Designing an antibody Fv against a putative lumazine-binding protein

Our target is a putative lumazine-binding protein from Burkholderiales. The site we are looking at spans helices, strands and loops, and mixes polar and hydrophobic side chains.

Here is the target: MDADKQIRTVVQSYFDGVYTGNVTTLAAIFDEGAQVYGEVNGQPYHKTIAAYLDGVANRTSPKDNGDPYLMKLVSVDISGCIANVKLHSPMLGFNYQLYLSLVRNKEQWRIVNKTFTNLAV

And here is the starting Fv: VH: QVQLVQSGAEVKKPGSSVKVSCKASGGTFNSGALHWVRQAPGQGLEWIGRIIYKYGKTNYNQKFKGRATITADKSTSTAYMELSSLRSEDTAVYYCARMDIQPGIGRDYWGQGTLVTVSS VL: QIQLTQSPSSLSASVGDRVTITCSASSSVYDLYWYQQKPGKAPKAWIYYGNFLASGVPSRFSGSGSGTDYTLTISSLQPEDFATYYCQQNDDFLGTFGGGTKVEIK

In silico complex, binder last:
Amino acid sequence: MDADKQIRTVVQSYFDGVYTGNVTTLAAIFDEGAQVYGEVNGQPYHKTIAAYLDGVANRTSPKDNGDPYLMKLVSVDISGCIANVKLHSPMLGFNYQLYLSLVRNKEQWRIVNKTFTNLAV
Amino acid sequence: QVQLVQSGAEVKKPGSSVKVSCKASGGTFNSGALHWVRQAPGQGLEWIGRIIYKYGKTNYNQKFKGRATITADKSTSTAYMELSSLRSEDTAVYYCARMDIQPGIGRDYWGQGTLVTVSS
Amino acid sequence: QIQLTQSPSSLSASVGDRVTITCSASSSVYDLYWYQQKPGKAPKAWIYYGNFLASGVPSRFSGSGSGTDYTLTISSLQPEDFATYYCQQNDDFLGTFGGGTKVEIK
């Protein structure tokens, strides 16, 4: 499976994990040292992956909230064993825009950083 | 419409246990967490612990670790909080709550409260 | 476990006054919430994630701050704002509450 297909599989797992609140799925695609940075309505956000996943588990998922599934991949940029992807993830009343940075290690692509913001609709 | 309905008031003797139930209806029980919070008469809110429904994972305020046990039964949409070795200072109203307060979700649901009175 | 200190513990103010309540955390938090509680009632989420008003909360309420220092402000106090306000954090997987601030109307 080429890198593009492998990364698209990771992105699909990210969307499904976030949409359903499945932290087991999300934990499998994030590096355990990954960080999540961003802001929501001007409020800074910074959490370790463990803290981020706890927040996902603690909330009602987008699926259970009745949100439509509107997550989409905007772009993929691959350079050897590293990649950046741009995603659009409207959910839970916010229009999230985000970047994921990925690294391939031992034939497995993992997310090492998530950066996000909410955009005006 | 999510509703949380708790079991009725209880009077207990010191050294005994109490088990309070919290039944959810009108929504989904597949994701999120249920929290337990108490309030002694004239006092502030005190977080006891939580259970994450999907995984059964629990976390407890250290003050109650060893005395409090939180469980859930998904088939009946009911959570339980058991507090053992009761003392007079455990007299309080005990609340269950869904605290789904994250960016994009700005609502919470609370049970009506259960008064537990510990007296000899 | 992160500790939250609210100040003041109580206050008395007139209708129309500007009221400010503070919440100080022992370490930096991002999941900072405010609850309103009236006597004999369960608490209600009031301000979440530092500055988002919960549904139905009047615009005279605002939240501000970040890191260790957060404030709840009522720009023009109304009779229905008589209540106790609690801050809460969930950054350490423990839902610690502050001690509360009782707002009394003169």

Numbering is sequential along each chain. I'll call antibody residues heavy or light, and any residue without that label belongs to the target. Plausible as they may look, all the structures and binding effects here are computed, not measured. Each design is made from the best design so far and compared with it.

1. Let's talk about heavy D100->E, in CDR-H3, where the aspartate touches and hydrogen-bonds to T60. Predicted binding hardly changes, so we keep the starting design. The glutamate still bonds to T60 and reaches R59, but some light-chain contacts disappear, perhaps cancelling any gain.

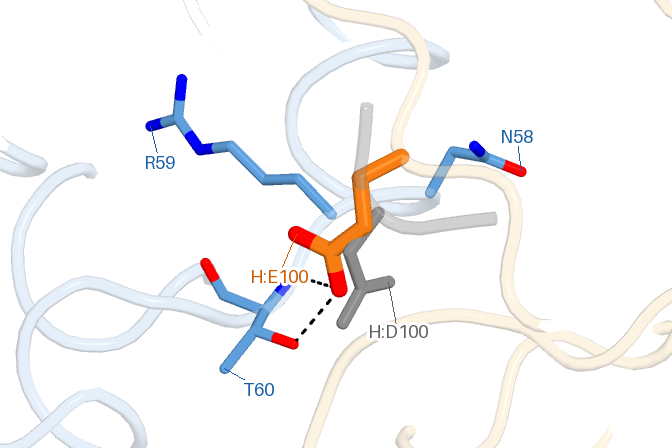
Heavy D100->E, with the old side chain gray, the new one orange, and target N58, R59 and T60 blue. Throughout, dashed lines are the polar contacts of just the one model drawn; the text follows the consensus of the predictions, so the two can differ.

2. Heavy Q102->R replaces a CDR-H3 glutamine that rests against R59. The substitution boosts predicted affinity, and we carry it forward. The arginine lies against L92 and F94 as well as R59. That broader packing probably outweighs the cost of bringing two positive charges together.

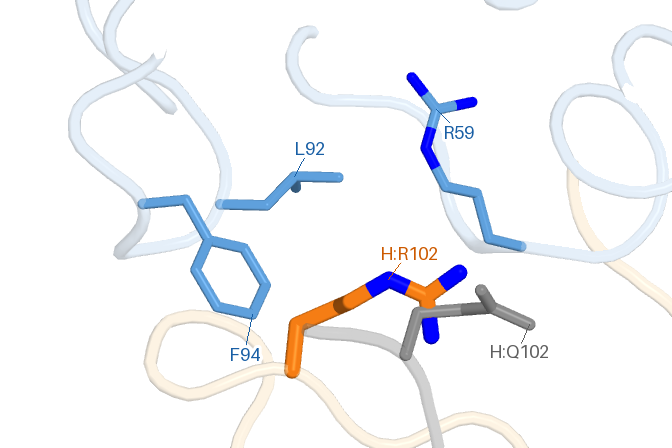
Heavy Q102->R beside target R59, L92 and F94, with the old binder laid onto the new pose.

3. Light D31->P replaces a CDR-L1 aspartate that forms a salt bridge with K47. Binding-wise, the variant is predicted to improve, and it becomes the best design so far. Proline makes no lasting target contact, so there is no direct explanation. It may stiffen the loop, and an exposed salt bridge is often worth little.

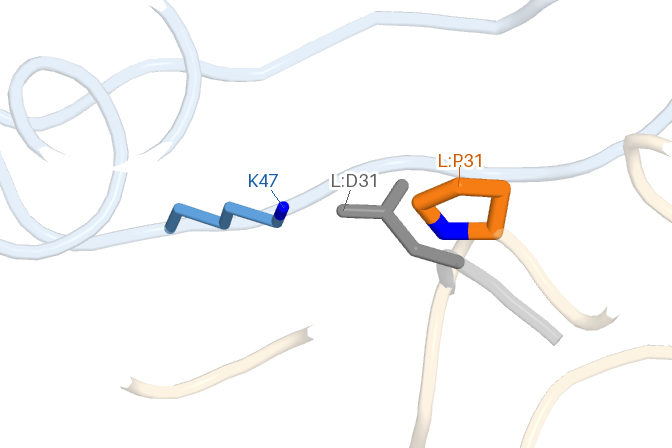
Light D31->P, shown with target K47.

4. Let's talk about heavy S31->G + light N51->L. The serine, in CDR-H1, hydrogen-bonds to S61 and D64, and the asparagine, in CDR-L2, to N41. The pair badly hurts predicted binding and is dropped. Glycine only grazes the target, and leucine settles against Q43. The lost hydrogen bonds are the likely cause, though we cannot divide the blame.

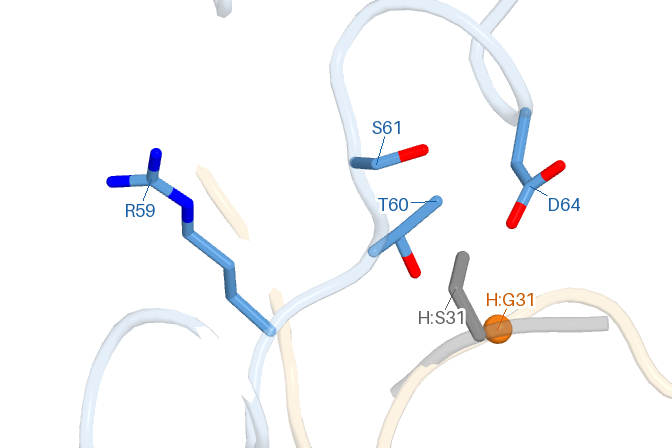
Heavy S31->G near target R59, T60, S61 and D64.

5. Light G95->S changes a CDR-L3 glycine with no stable target contact. The substitution compromises predicted affinity, so glycine stays. Serine finds no partner either, and some heavy-chain contacts with G21, S61 and D64 fade, suggesting an indirect effect through loop shape.

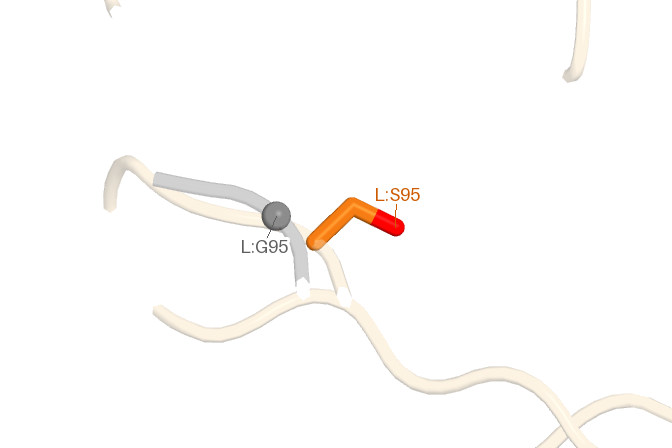
Light G95->S, with no target residue close enough to draw.

6. Heavy D100->E comes up again, with the aspartate now touching R59 and bonding to both the side chain and backbone of T60. Binding-wise, the variant is predicted to be impaired, and we leave it. Glutamate keeps those contacts, but CDR-H1 loses bonds to S61 and D64. Where aspartate already reaches, extra length may just displace its neighbours.

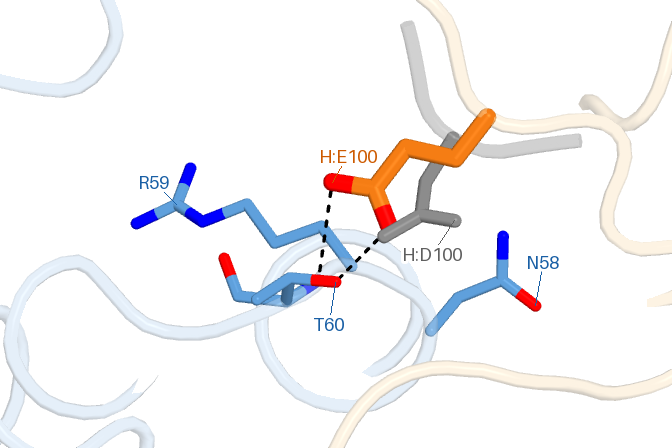
Heavy D100->E alongside target N58, R59 and T60.

7. Let's talk about heavy A33->S, in CDR-H1, where alanine sits against N58 and pairs with it backbone to backbone. Predicted binding is about the same, and alanine stays. Serine keeps the pairing and adds hydrogen bonds to N58, which may only repay the cost of pulling its hydroxyl out of water.

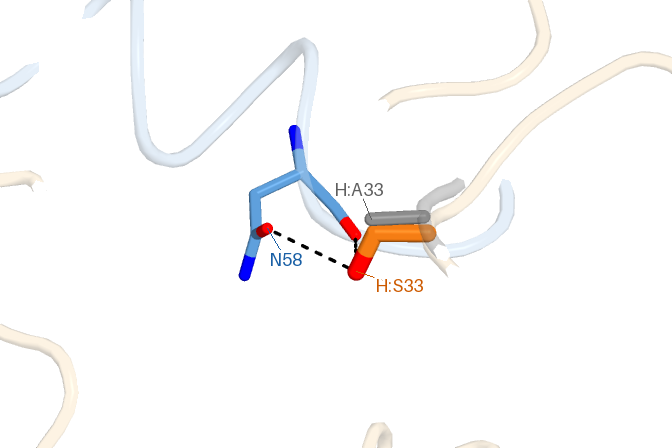
Heavy A33->S next to target N58.

8. In heavy P103->N + light D91->E, the original CDR-H3 proline lies on G93 and F94, and the CDR-L3 aspartate forms a salt bridge with K47. The substitutions compromise predicted affinity and are not kept. Asparagine still touches F94 and bonds to the G93 backbone, while glutamate leaves K47 for G55. Losing proline's rigidity, the salt bridge or both could be responsible.

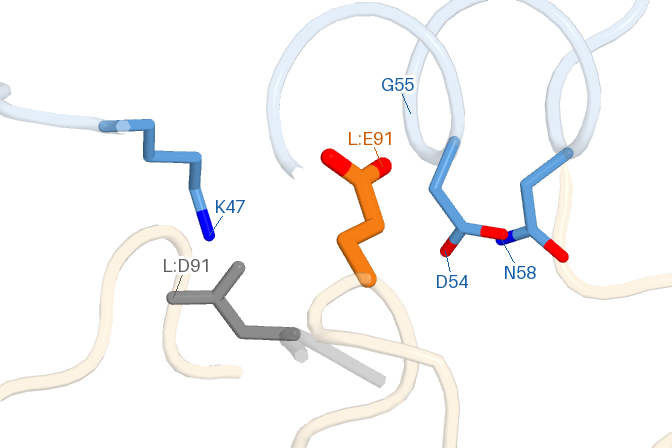
Light D91->E among target K47, D54, G55 and N58.

9. Heavy S31->N changes only the serine that bonds to S61 and D64. Binding-wise, the variant is computed to be weaker, so we keep serine. Asparagine merely leans on D64, and the backbone bond from heavy G32 to R59 goes too. Together with the glycine design, this suggests the spot suits a small hydroxyl side chain.

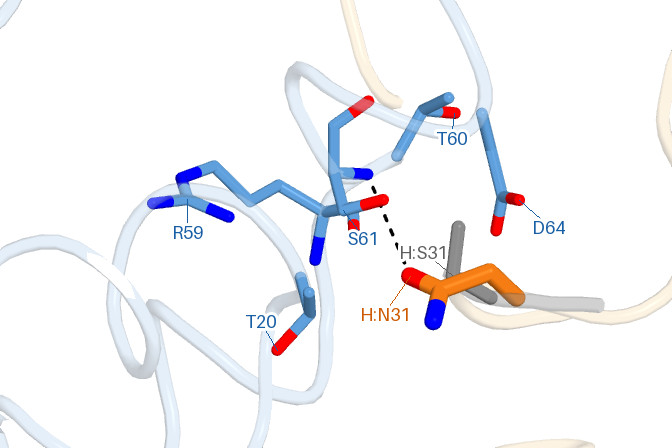
Heavy S31->N with target T20, R59, T60, S61 and D64.

10. Let's talk about light F52->W + light D91->E. The phenylalanine, in CDR-L2, touches N41 and F94, and the aspartate pairs with K47. Together they help predicted binding, and both go forward. Tryptophan keeps the old contacts, reaches V40 and hydrogen-bonds to N41, while glutamate this time holds the salt bridge. The larger ring is a tempting explanation, but neither substitution is tested alone.

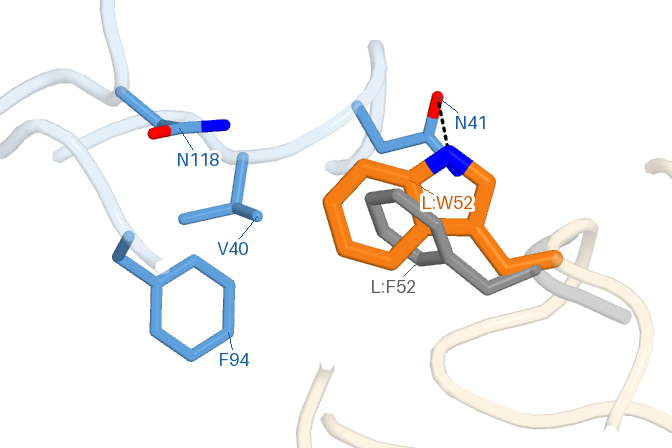
Light F52->W beside target V40, N41, F94 and N118.

11. Heavy G32->F replaces the CDR-H1 glycine whose backbone bonds to that of R59. The substitution severely compromises predicted affinity and is discarded. Phenylalanine finds no steady contact, and neighbouring heavy S31 loses bonds to S61 and D64. A side chain here probably prevents the close approach of the two backbones.

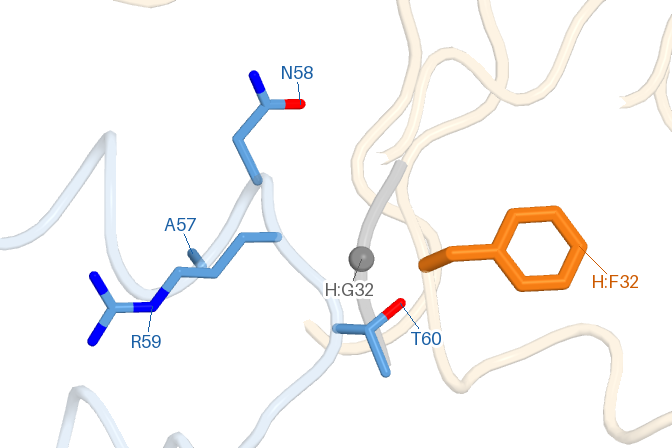
Heavy G32->F near target A57, N58, R59 and T60.

12. Heavy G32->L + light F93->Y changes that same glycine, along with a CDR-L3 phenylalanine lying across A50, A51 and D54. Binding-wise, the variant is predicted to be greatly impaired, and we drop it. Its placement on the target is too uncertain for us to read contacts. The previous design makes leucine the suspect, without clearing tyrosine.

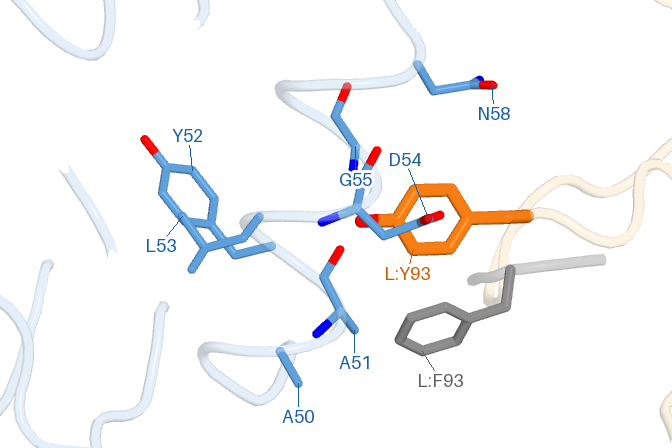
Light F93->Y, laid onto the earlier design's pose, with target residues including A50, A51 and D54.

13. Let's talk about heavy G104->Q, in CDR-H3, where the glycine backbone hydrogen-bonds to N65 and L92. It hurts predicted binding, so glycine remains. Glutamine touches G93 but makes neither bond, perhaps because the loop needs a shape that glycine adopts more easily.

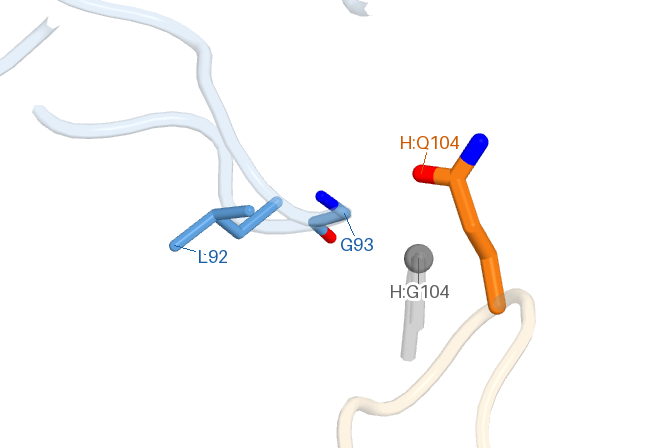
Heavy G104->Q next to target L92 and G93.

14. Heavy K54->N + light F93->K replaces a CDR-H2 lysine touching G21 and N22, and the ring covering A50, A51 and D54. The substitutions compromise modelled affinity and are set aside. Asparagine has no steady partner, and the new lysine touches only D54, without a salt bridge. Reduced packing at either site could explain the decline.

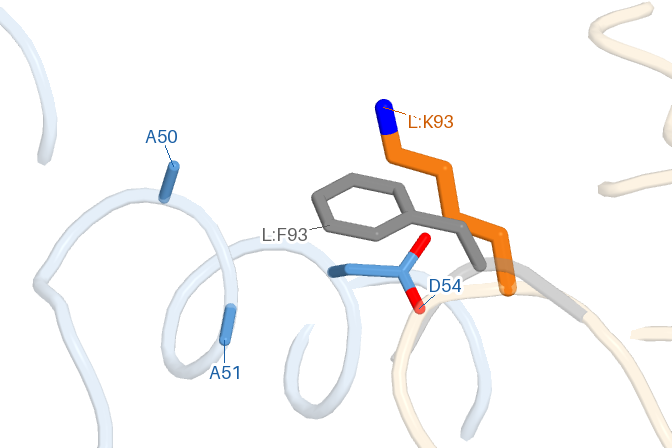
Light F93->K with target A50, A51 and D54.

15. Heavy R98->N changes a CDR-H3 arginine that hydrogen-bonds to T60. Binding-wise, the variant is predicted to be far weaker, and arginine stays. Asparagine scarcely reaches T60, and heavy G104 loses its bonds to N65 and L92. So the arginine may also hold the rest of its loop in position.

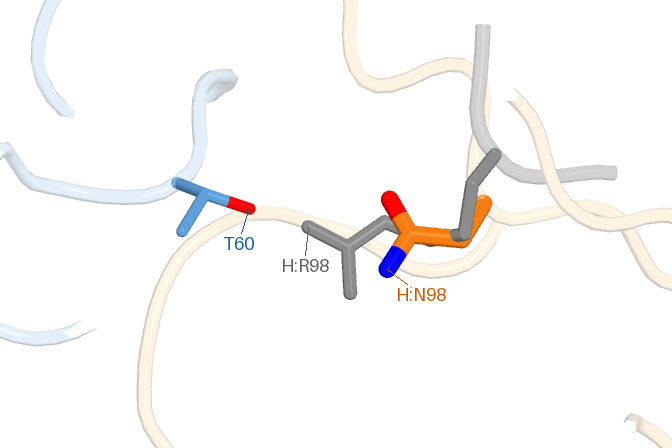
Heavy R98->N, shown with target T60.

16. Let's talk about heavy G32->N + light Y49->I. The glycine pairs with the R59 backbone, and the tyrosine, in CDR-L2, rests on F94. Predicted binding suffers greatly, and we keep neither. Asparagine bonds to T60 instead, heavy S31 again loses bonds, and isoleucine makes no lasting contact. This fits a need for glycine, although losing the tyrosine may contribute.

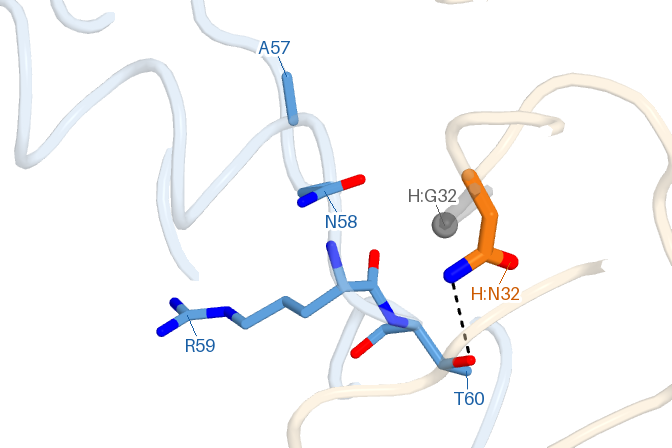
Heavy G32->N alongside target A57, N58, R59 and T60.

17. Heavy R102->D reverses the charge of the arginine lying against R59, L92 and F94. The substitution sharply compromises predicted affinity and is rejected. Aspartate touches only F94 and forms no salt bridge with R59. Across glutamine, arginine and aspartate, reach and packing seem to matter more than complementing the nearby charge.

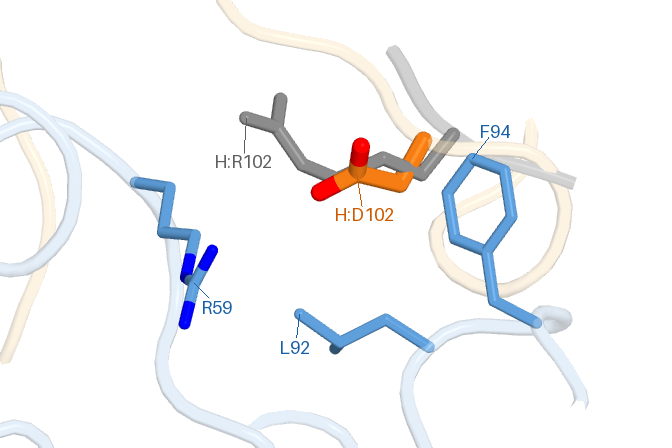
Heavy R102->D beside target R59, L92 and F94.

The best design overall is therefore design 10, carrying heavy Q102->R + light D31->P + light F52->W + light D91->E. It is predicted to bind far better than the start, and its interface is modelled with confidence.

Here is its sequence: VH: QVQLVQSGAEVKKPGSSVKVSCKASGGTFNSGALHWVRQAPGQGLEWIGRIIYKYGKTNYNQKFKGRATITADKSTSTAYMELSSLRSEDTAVYYCARMDIRPGIGRDYWGQGTLVTVSS VL: QIQLTQSPSSLSASVGDRVTITCSASSSVYPLYWYQQKPGKAPKAWIYYGNWLASGVPSRFSGSGSGTDYTLTISSLQPEDFATYYCQQNEDFLGTFGGGTKVEIK

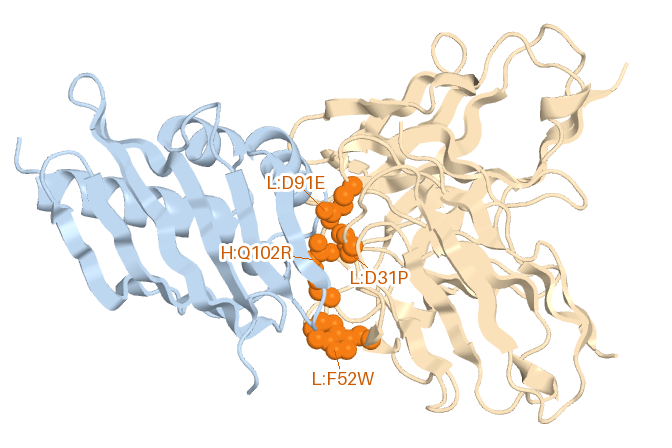
The whole final complex, with the target pale blue, the binder pale orange, and side chains that differ from the start as orange spheres.

So what does this target want? Along its stretch from N58 to D64, the predictions favor a close, hydrogen-bonded fit: serine at heavy 31, glycine at heavy 32, alanine or serine at heavy 33, and a long arginine at heavy 98 with a short aspartate at heavy 100, both holding T60. Around L92 and F94, they favor arginine at heavy 102 and glycine at heavy 104, probably with proline between them.

On the light chain, they favor proline over aspartate at position 31. The other preferences there are less certain, because most come from paired substitutions: a large aromatic at light 52 against V40, N41 and F94, an acid at light 91 that reaches K47, and phenylalanine at light 93 over A50 and A51.

The predictions argue most strongly against adding a side chain at heavy 32, or swapping the arginines at heavy 98 and 102 for short polar or acidic residues. They also advise care with loop glycines, even one like light G95 that has no steady contact, and against assuming that an extra hydrogen bond or an opposite charge will pay off.